# Nanobody mutations at the strand face of a bacterial Hsp90 activator homologue

An arginine flanked by a glutamate and an isoleucine places positive charge, negative charge and hydrophobic surface side by side at this binding site. The target is a bacterial Activator of Hsp90 ATPase homologue 1/2-like C-terminal domain-containing protein, and the binder is a 123-residue nanobody. All structures are models, and all binding effects are computed from them rather than measured.

Target sequence: MTANVMVVVERQFDFPRQEVFRAWTDPQQLKRWRGSPGWHVEDETVGGDLKLGGRHTHVKIRDNDPTTRVVTDGVYSEYFEPDVFVSRERITGDPGIDPNVPLELRVEFTKYGREGKGTLVRIIQGPYDPDVAGWHGEGWEKELTRLQNFLAGTGEYANGGRA

Starting nanobody: QVQLVETGGGLVQAGGSLRLSCVASGGTSNIYSIGWFRQAPGKERDFVAGIQWDTNVTYYQDSVKGRFTISRDNAKNTVYLQMNSLKPEDTAVYYCKALVYDENNPNVLIAVWGRGTLVTVSS

Here is the predicted structure of the unmutated complex.
Amino acid sequence: MTANVMVVVERQFDFPRQEVFRAWTDPQQLKRWRGSPGWHVEDETVGGDLKLGGRHTHVKIRDNDPTTRVVTDGVYSEYFEPDVFVSRERITGDPGIDPNVPLELRVEFTKYGREGKGTLVRIIQGPYDPDVAGWHGEGWEKELTRLQNFLAGTGEYANGGRA
Amino acid sequence: QVQLVETGGGLVQAGGSLRLSCVASGGTSNIYSIGWFRQAPGKERDFVAGIQWDTNVTYYQDSVKGRFTISRDNAKNTVYLQMNSLKPEDTAVYYCKALVYDENNPNVLIAVWGRGTLVTVSS
């Protein structure tokens, strides 16, 4: 294969970059929002060393079937808080992902909106087979909606839900 | 399909300067970003410097900040790495990497690497 396909997903947030960056990289925040509806992050599995070369991990579990587990292990290959991080990741337990093919997750946090008070998040992740890139993009859209609700304290996070 | 060629490597004494060039060809109107990476013998490939195409924001690894400058020439589809005050620990093969929008699917990027250029800094 002569080229790798990287999925690109964008979302605008009415929150400062530092806040959005830490919602992603701080394990105690990440565990509250990561995962599509029907999934959650297992508390005792989260960890992360927030720096270049830092290792991080989390485990997603299906809400109604705790034996269905997706493990992410990553190492930050770039880490420029609050602008961008890049993580080299191994994902195990997802039938759509070969754990022997390392994934790269790049997340960019750009000032957005009046006076730069908001954040444009751009996710770039792969390599993926072109035939399944749309599926992975749709998955990110669902997770970004969850992130929005977590930051805003709305939906399932109203009154401190998913604490 | 985009191709990248690095030039400008060579042997230089500590304290010297080199300018590396990364020339992009083949569908270059869709470039999203270009960055420089380096790989020393026995080590993993490490980020050096990068430039975001839409904002012109630049990033530098701490060990090169103040000594290296990334810049671009859009007319020539070329990105430069000006390396000043070179140290023996800067010895490595330097690679450029581009992220490029796919012409057939604008929701994906393609990662492309150059073949590298060797920089040797002697003491």

Numbering is sequential along each chain and follows no antibody scheme. The arginine is target R122, and its neighbours are E108 and I124. Binder Y32 in CDR1 touches all of them, CDR2 reaches toward target F80 and D83, and CDR3 runs along the target's N-terminal strand. Each design mutates the binder and is compared with the parent sequence, the best design up to that point.

## D54F

In the D54F variant, the binder's predicted hold on the target is weaker. D54 in CDR2 forms a salt bridge with target R122, which phenylalanine cannot make. The variant has no reliable pose, so the lost charge pairing is only a likely cause.

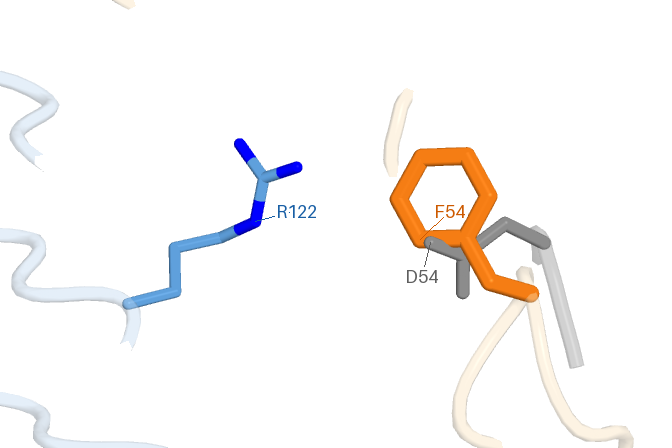
D54F beside target R122, with the old side chain in gray, the new one in orange and the target in blue. Here and below, any dashes link polar atoms that lie close in one sampled model; some don't hold up in repeat predictions, and the text doesn't count them.

## D54W

Swap in D54W and the nanobody ends up a weaker binder by prediction. Tryptophan could in principle stack against target R122, but the model settles on no clear pose. Neither aromatic residue appears to replace the small, charged aspartate.

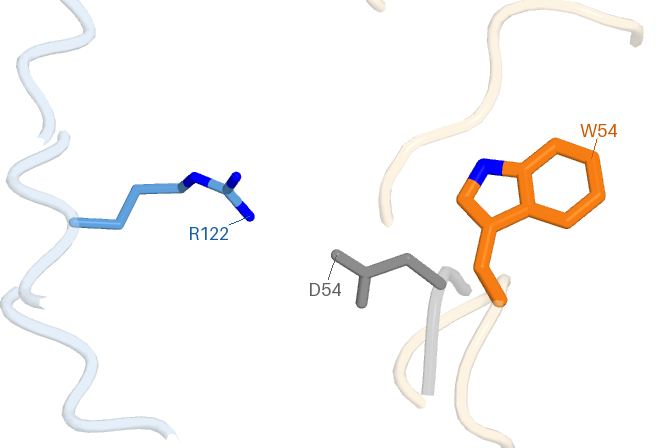
D54W near target R122.

## V108I

With V108I, predicted binding holds about steady. Binder V108 in CDR3 packs against target V5, and isoleucine does the same. The extra carbon finds no new partner, and the parent sequence keeps valine.

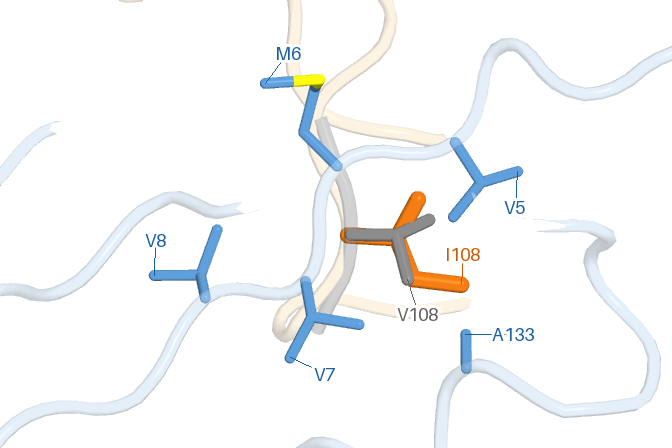
V108I with target V5, M6, V7 and V8.

## L109G

The L109G variant has a weaker modelled hold on the target. L109 in CDR3 pairs its backbone with target M6 and packs against target V8 and I124. Glycine removes the hydrophobic side chain and adds flexibility, either of which could explain why no dependable pose emerges.

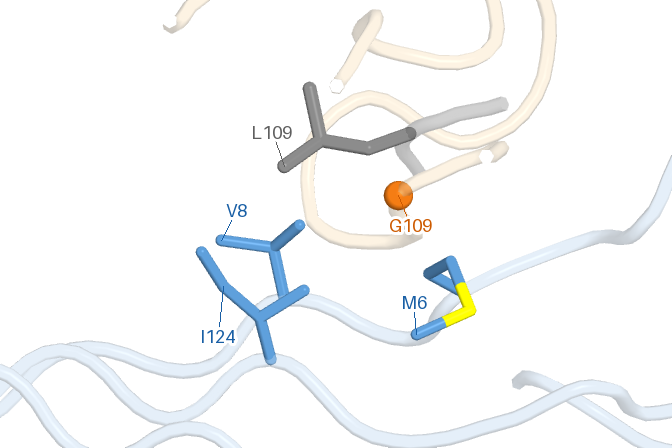
L109G laid onto the parent's pose, with target M6, V8 and I124.

## N107F

Swap in N107F and the result is a weaker predicted binder. N107 in CDR3 forms a backbone hydrogen bond with target V8. Phenylalanine has the same backbone atoms, yet the variant's placement is uncertain, and the parent's contact does not explain why.

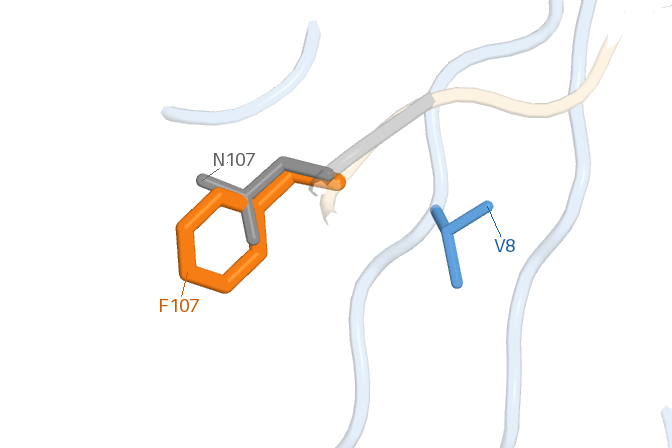
N107F beside target V8.

## Y59N

With Y59N, computed binding weakens. Y59 in CDR2 lies against target F80, D83 and V84. The variant lacks a trustworthy pose, and asparagine is probably too short and polar to cover this partly hydrophobic patch.

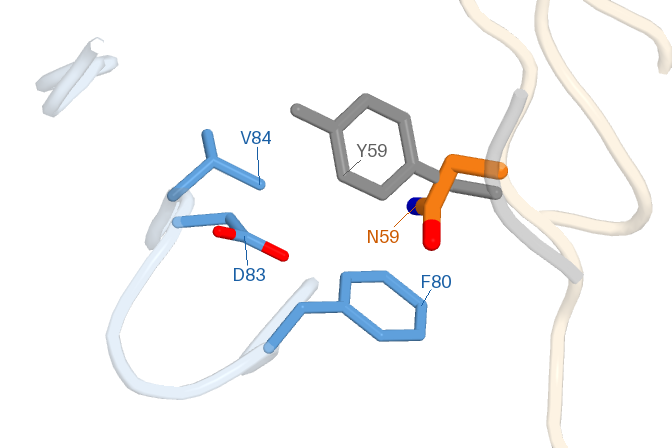
Y59N laid onto the parent's pose, with target F80, D83 and V84.

## K97Y

In the K97Y variant, the expected hold on the target is weaker. K97 in CDR3 forms a salt bridge with target E104. Tyrosine exchanges a flexible, positive side chain for a neutral ring, plausibly leaving the glutamate without a partner, though the model cannot place this variant reliably.

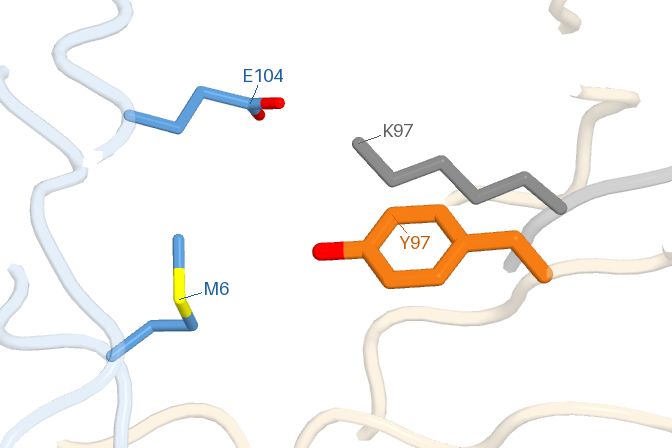
K97Y with target M6 and E104.

## L109W

Swapping in L109W gives a weaker binder in the model. Leucine sits against target V8 and I124 while its backbone bonds to target M6, whereas the tryptophan variant has no well-defined pose. Together with L109G, this suggests a space suited to a medium-sized hydrophobic side chain.

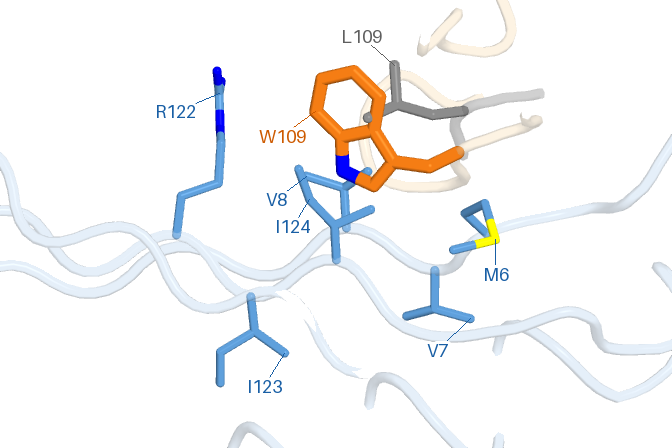
L109W laid onto the parent's pose, with target M6, V8, R122 and I124.

## Y32W

With Y32W, predicted binding weakens. Y32 hydrogen-bonds to target E108 and R122 and packs against both, as well as I124. Tryptophan is bulkier and lacks the hydroxyl that can both donate and accept hydrogen bonds. That mismatch may be why the pose is unresolved.

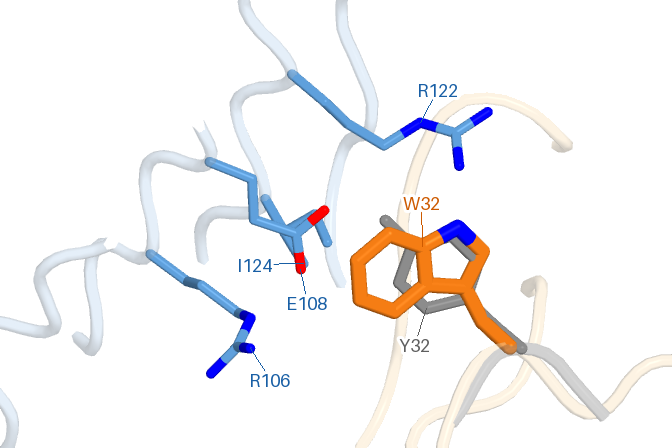
Y32W laid onto the parent's pose, with target R106, E108, R122 and I124.

## V57R

In the V57R variant, the binder's predicted hold on the target is stronger. V57 in CDR2 makes no lasting contact, but the longer arginine reaches target D83 and forms a salt bridge. It also approaches the positive R17 on a target helix, a repulsion that the new pairing apparently outweighs. V57R enters the parent sequence.

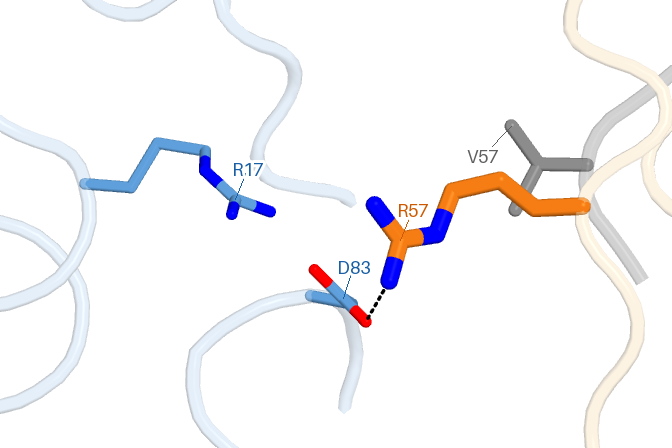
V57R with target R17 and D83.

## A111L

Swap in A111L and the nanobody ends up a far stronger binder by prediction. A111 in CDR3 has no consistent contact with the target. Leucine packs against target M6 and P127, and its backbone hydrogen-bonds to target N4. The side chain probably anchors this end of CDR3, extending the backbone pairing along the target strand. The parent sequence now carries V57R+A111L.

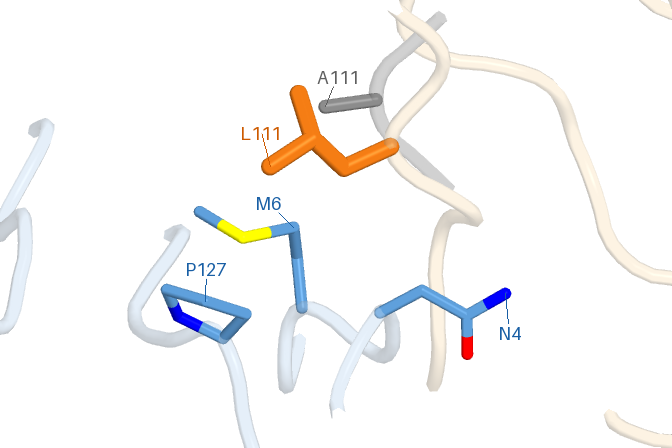
A111L with target N4, M6 and P127.

## V108L

With V108L, modelled binding weakens. Leucine retains valine's packing on target V5 and adds V7. Binder Q52 also bonds to target E108 and binder D54 pairs with target R122, interactions that the current parent does not hold steadily. These gains do not explain the outcome. One possibility is that valine and isoleucine, which branch close to the backbone, better support the extended shape of CDR3.

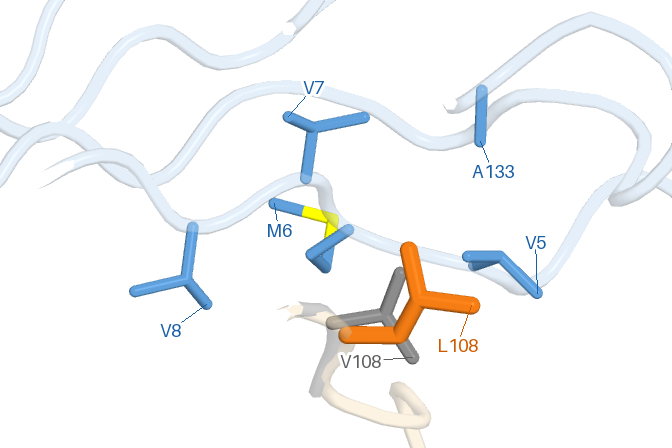
V108L with target V5, M6, V7 and V8.

## L99R

In the L99R variant, the computed hold on the target is far weaker. L99 in CDR3 packs against target I124. Arginine would bring a bulky, charged group to this hydrophobic contact, close to the positive target R106. This is an inference, since the variant yields no reliable pose.

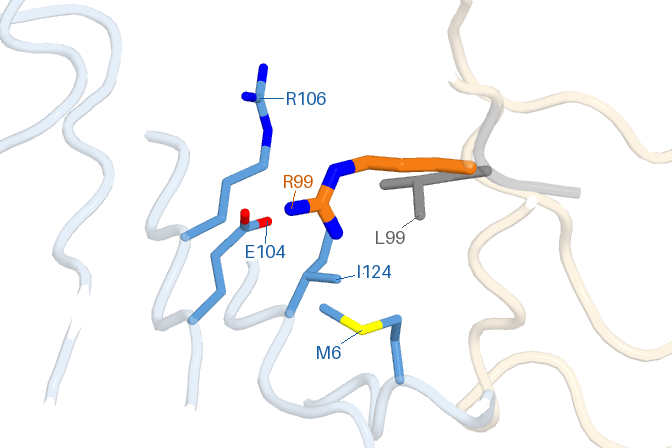
L99R laid onto the parent's pose, with target M6, E104, R106 and I124.

## N107Q

Swap in N107Q and the nanobody is predicted to be a weaker binder. Glutamine preserves the backbone hydrogen bond to target V8, so the contacts offer no explanation. Both replacements tested here are larger than asparagine, which may simply suit the local loop shape better.

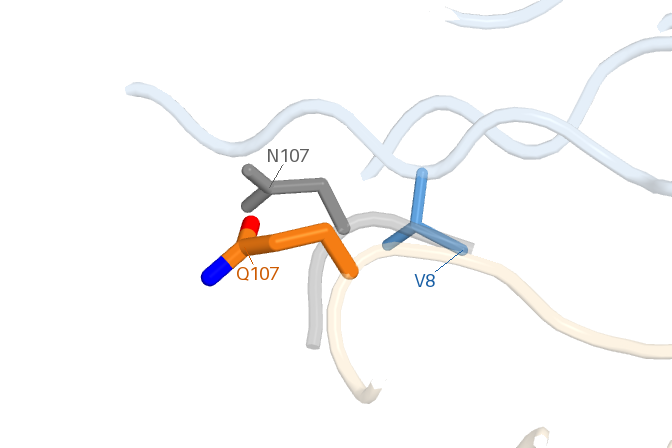
N107Q beside target V8.

## S33Y

With S33Y, predicted binding improves. S33 in CDR1 has no steady partner, whereas tyrosine packs against target R106 and hydrogen-bonds to target E78. Binder Q52 also gains a hydrogen bond to R106. A ring tipped with a hydroxyl seems well suited to lying along an arginine while reaching a carboxylate. The parent sequence becomes S33Y+V57R+A111L.

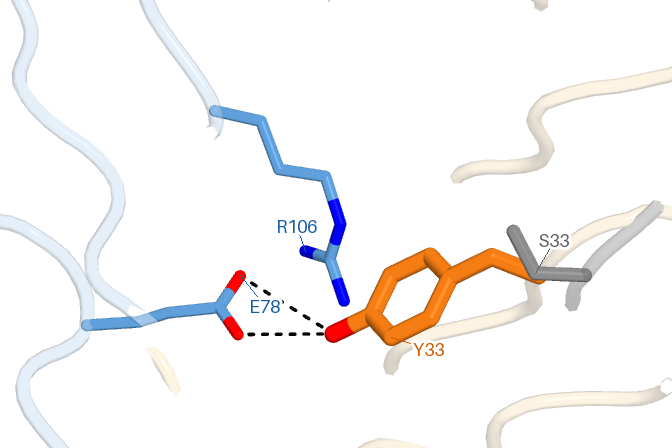
S33Y with target E78 and R106.

## Y32R

In the Y32R variant, the binder's modelled hold is weaker. Arginine forms a salt bridge with target E108 and still packs on target R122, but it places like charges close together. Tyrosine's hydrogen bond to R122 and its packing on E108 and I124 disappear, as does the bond from binder Q52 to target R106. As with Y32W, the replacement appears to match only part of this mixed surface.

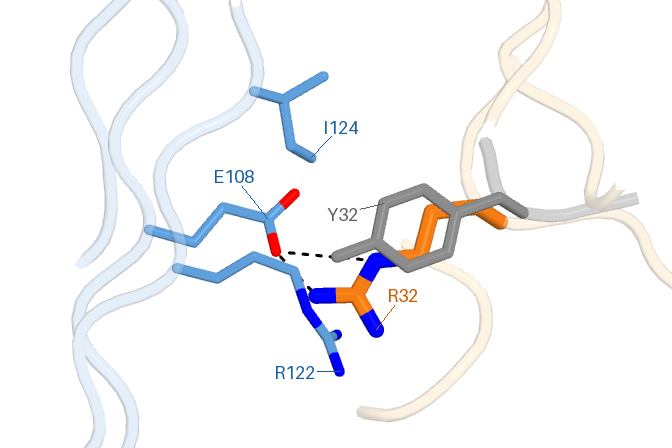
Y32R with target E108, R122 and I124.

## L99R on the S33Y+V57R+A111L parent

Swapping L99R into this parent gives a far weaker predicted binder, as it did before. L99 now only grazes target M6, R106 and I124, yet the arginine variant again has no clear pose. The penalty therefore probably owes more to introducing charge and bulk than to losing leucine's packing.

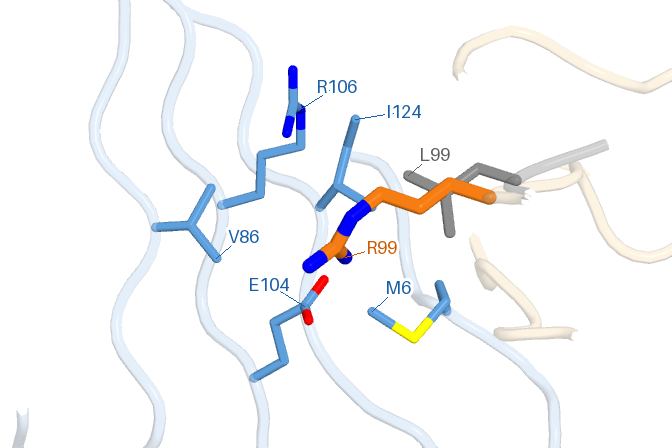
L99R laid onto the parent's pose, with target M6, V86, E104, R106 and I124.

## Y59K

With Y59K, expected binding is about unchanged. Lysine keeps tyrosine's packing on target F80 and D83, loses V84 and adds a salt bridge to D83. Its long chain can apparently cover part of the patch, unlike asparagine, and the charge pairing may offset the rest. The parent sequence keeps tyrosine.

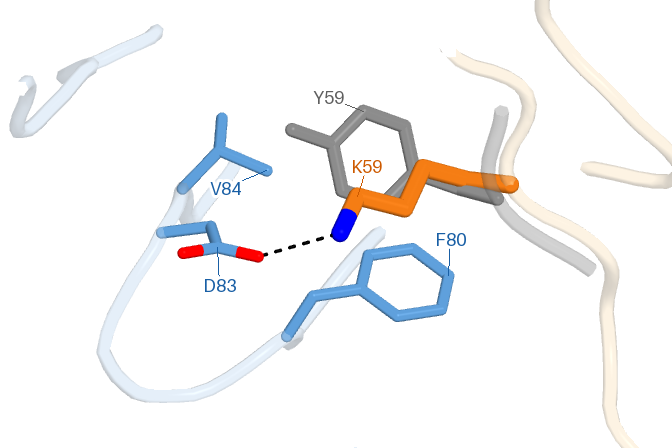
Y59K with target F80, D83 and V84.

## Final design

The best design is S33Y+V57R+A111L. It is predicted to bind far better than the starting nanobody, and its interface is modelled with confidence. Each retained mutation gives target contacts to a position that had no steady ones, with A111L providing the largest predicted gain.

Final sequence: QVQLVETGGGLVQAGGSLRLSCVASGGTSNIYYIGWFRQAPGKERDFVAGIQWDTNRTYYQDSVKGRFTISRDNAKNTVYLQMNSLKPEDTAVYYCKALVYDENNPNVLILVWGRGTLVTVSS

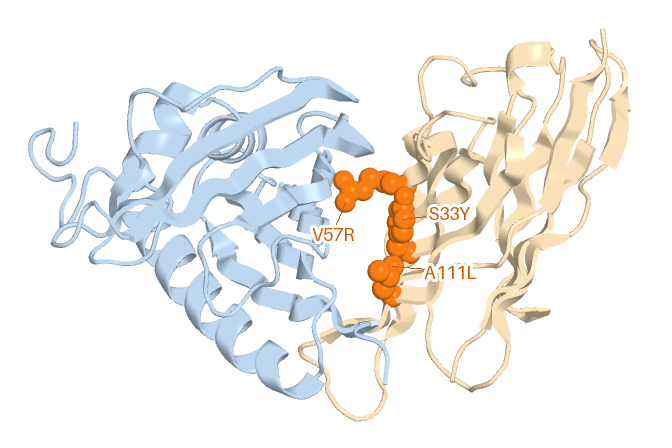
The final complex, with the target in pale blue, the binder in pale orange and the mutated side chains as orange spheres.

## What the target wants from a binder

The predictions favor a CDR3 that pairs with the target's N-terminal strand, with the backbones of binder N107, L109 and L111 bonded to target V8, M6 and N4, respectively. Leucines suit binder positions 109 and 111, covering target V8 and I124 and target M6 and P127. Position 108 accepts valine or isoleucine against target V5, and position 107 does best with asparagine among the residues tested.

On the charged part of the face, the models favor binder Y32 against target E108, R122 and I124, and binder Y33 against target E78 and R106. Positive side chains at binder positions 57 and 97 pair with target D83 and E104. Position 59 needs enough reach to pack on target F80, which tyrosine or lysine supplies. Framework F47 also rests on target E78 and F80, although it is untested. Aspartate outperforms aromatic residues at position 54 in the starting design, but its salt bridge is not a steady feature of the final model.

The predictions argue most strongly against arginine at binder position 99. They also disfavor tryptophan or arginine at 32, asparagine at 59, tyrosine at 97, larger residues at 107, leucine at 108, and glycine or tryptophan at 109. Overall, they favor preserving the established contacts and lengthening unengaged side chains that can reach a chemically matched partner.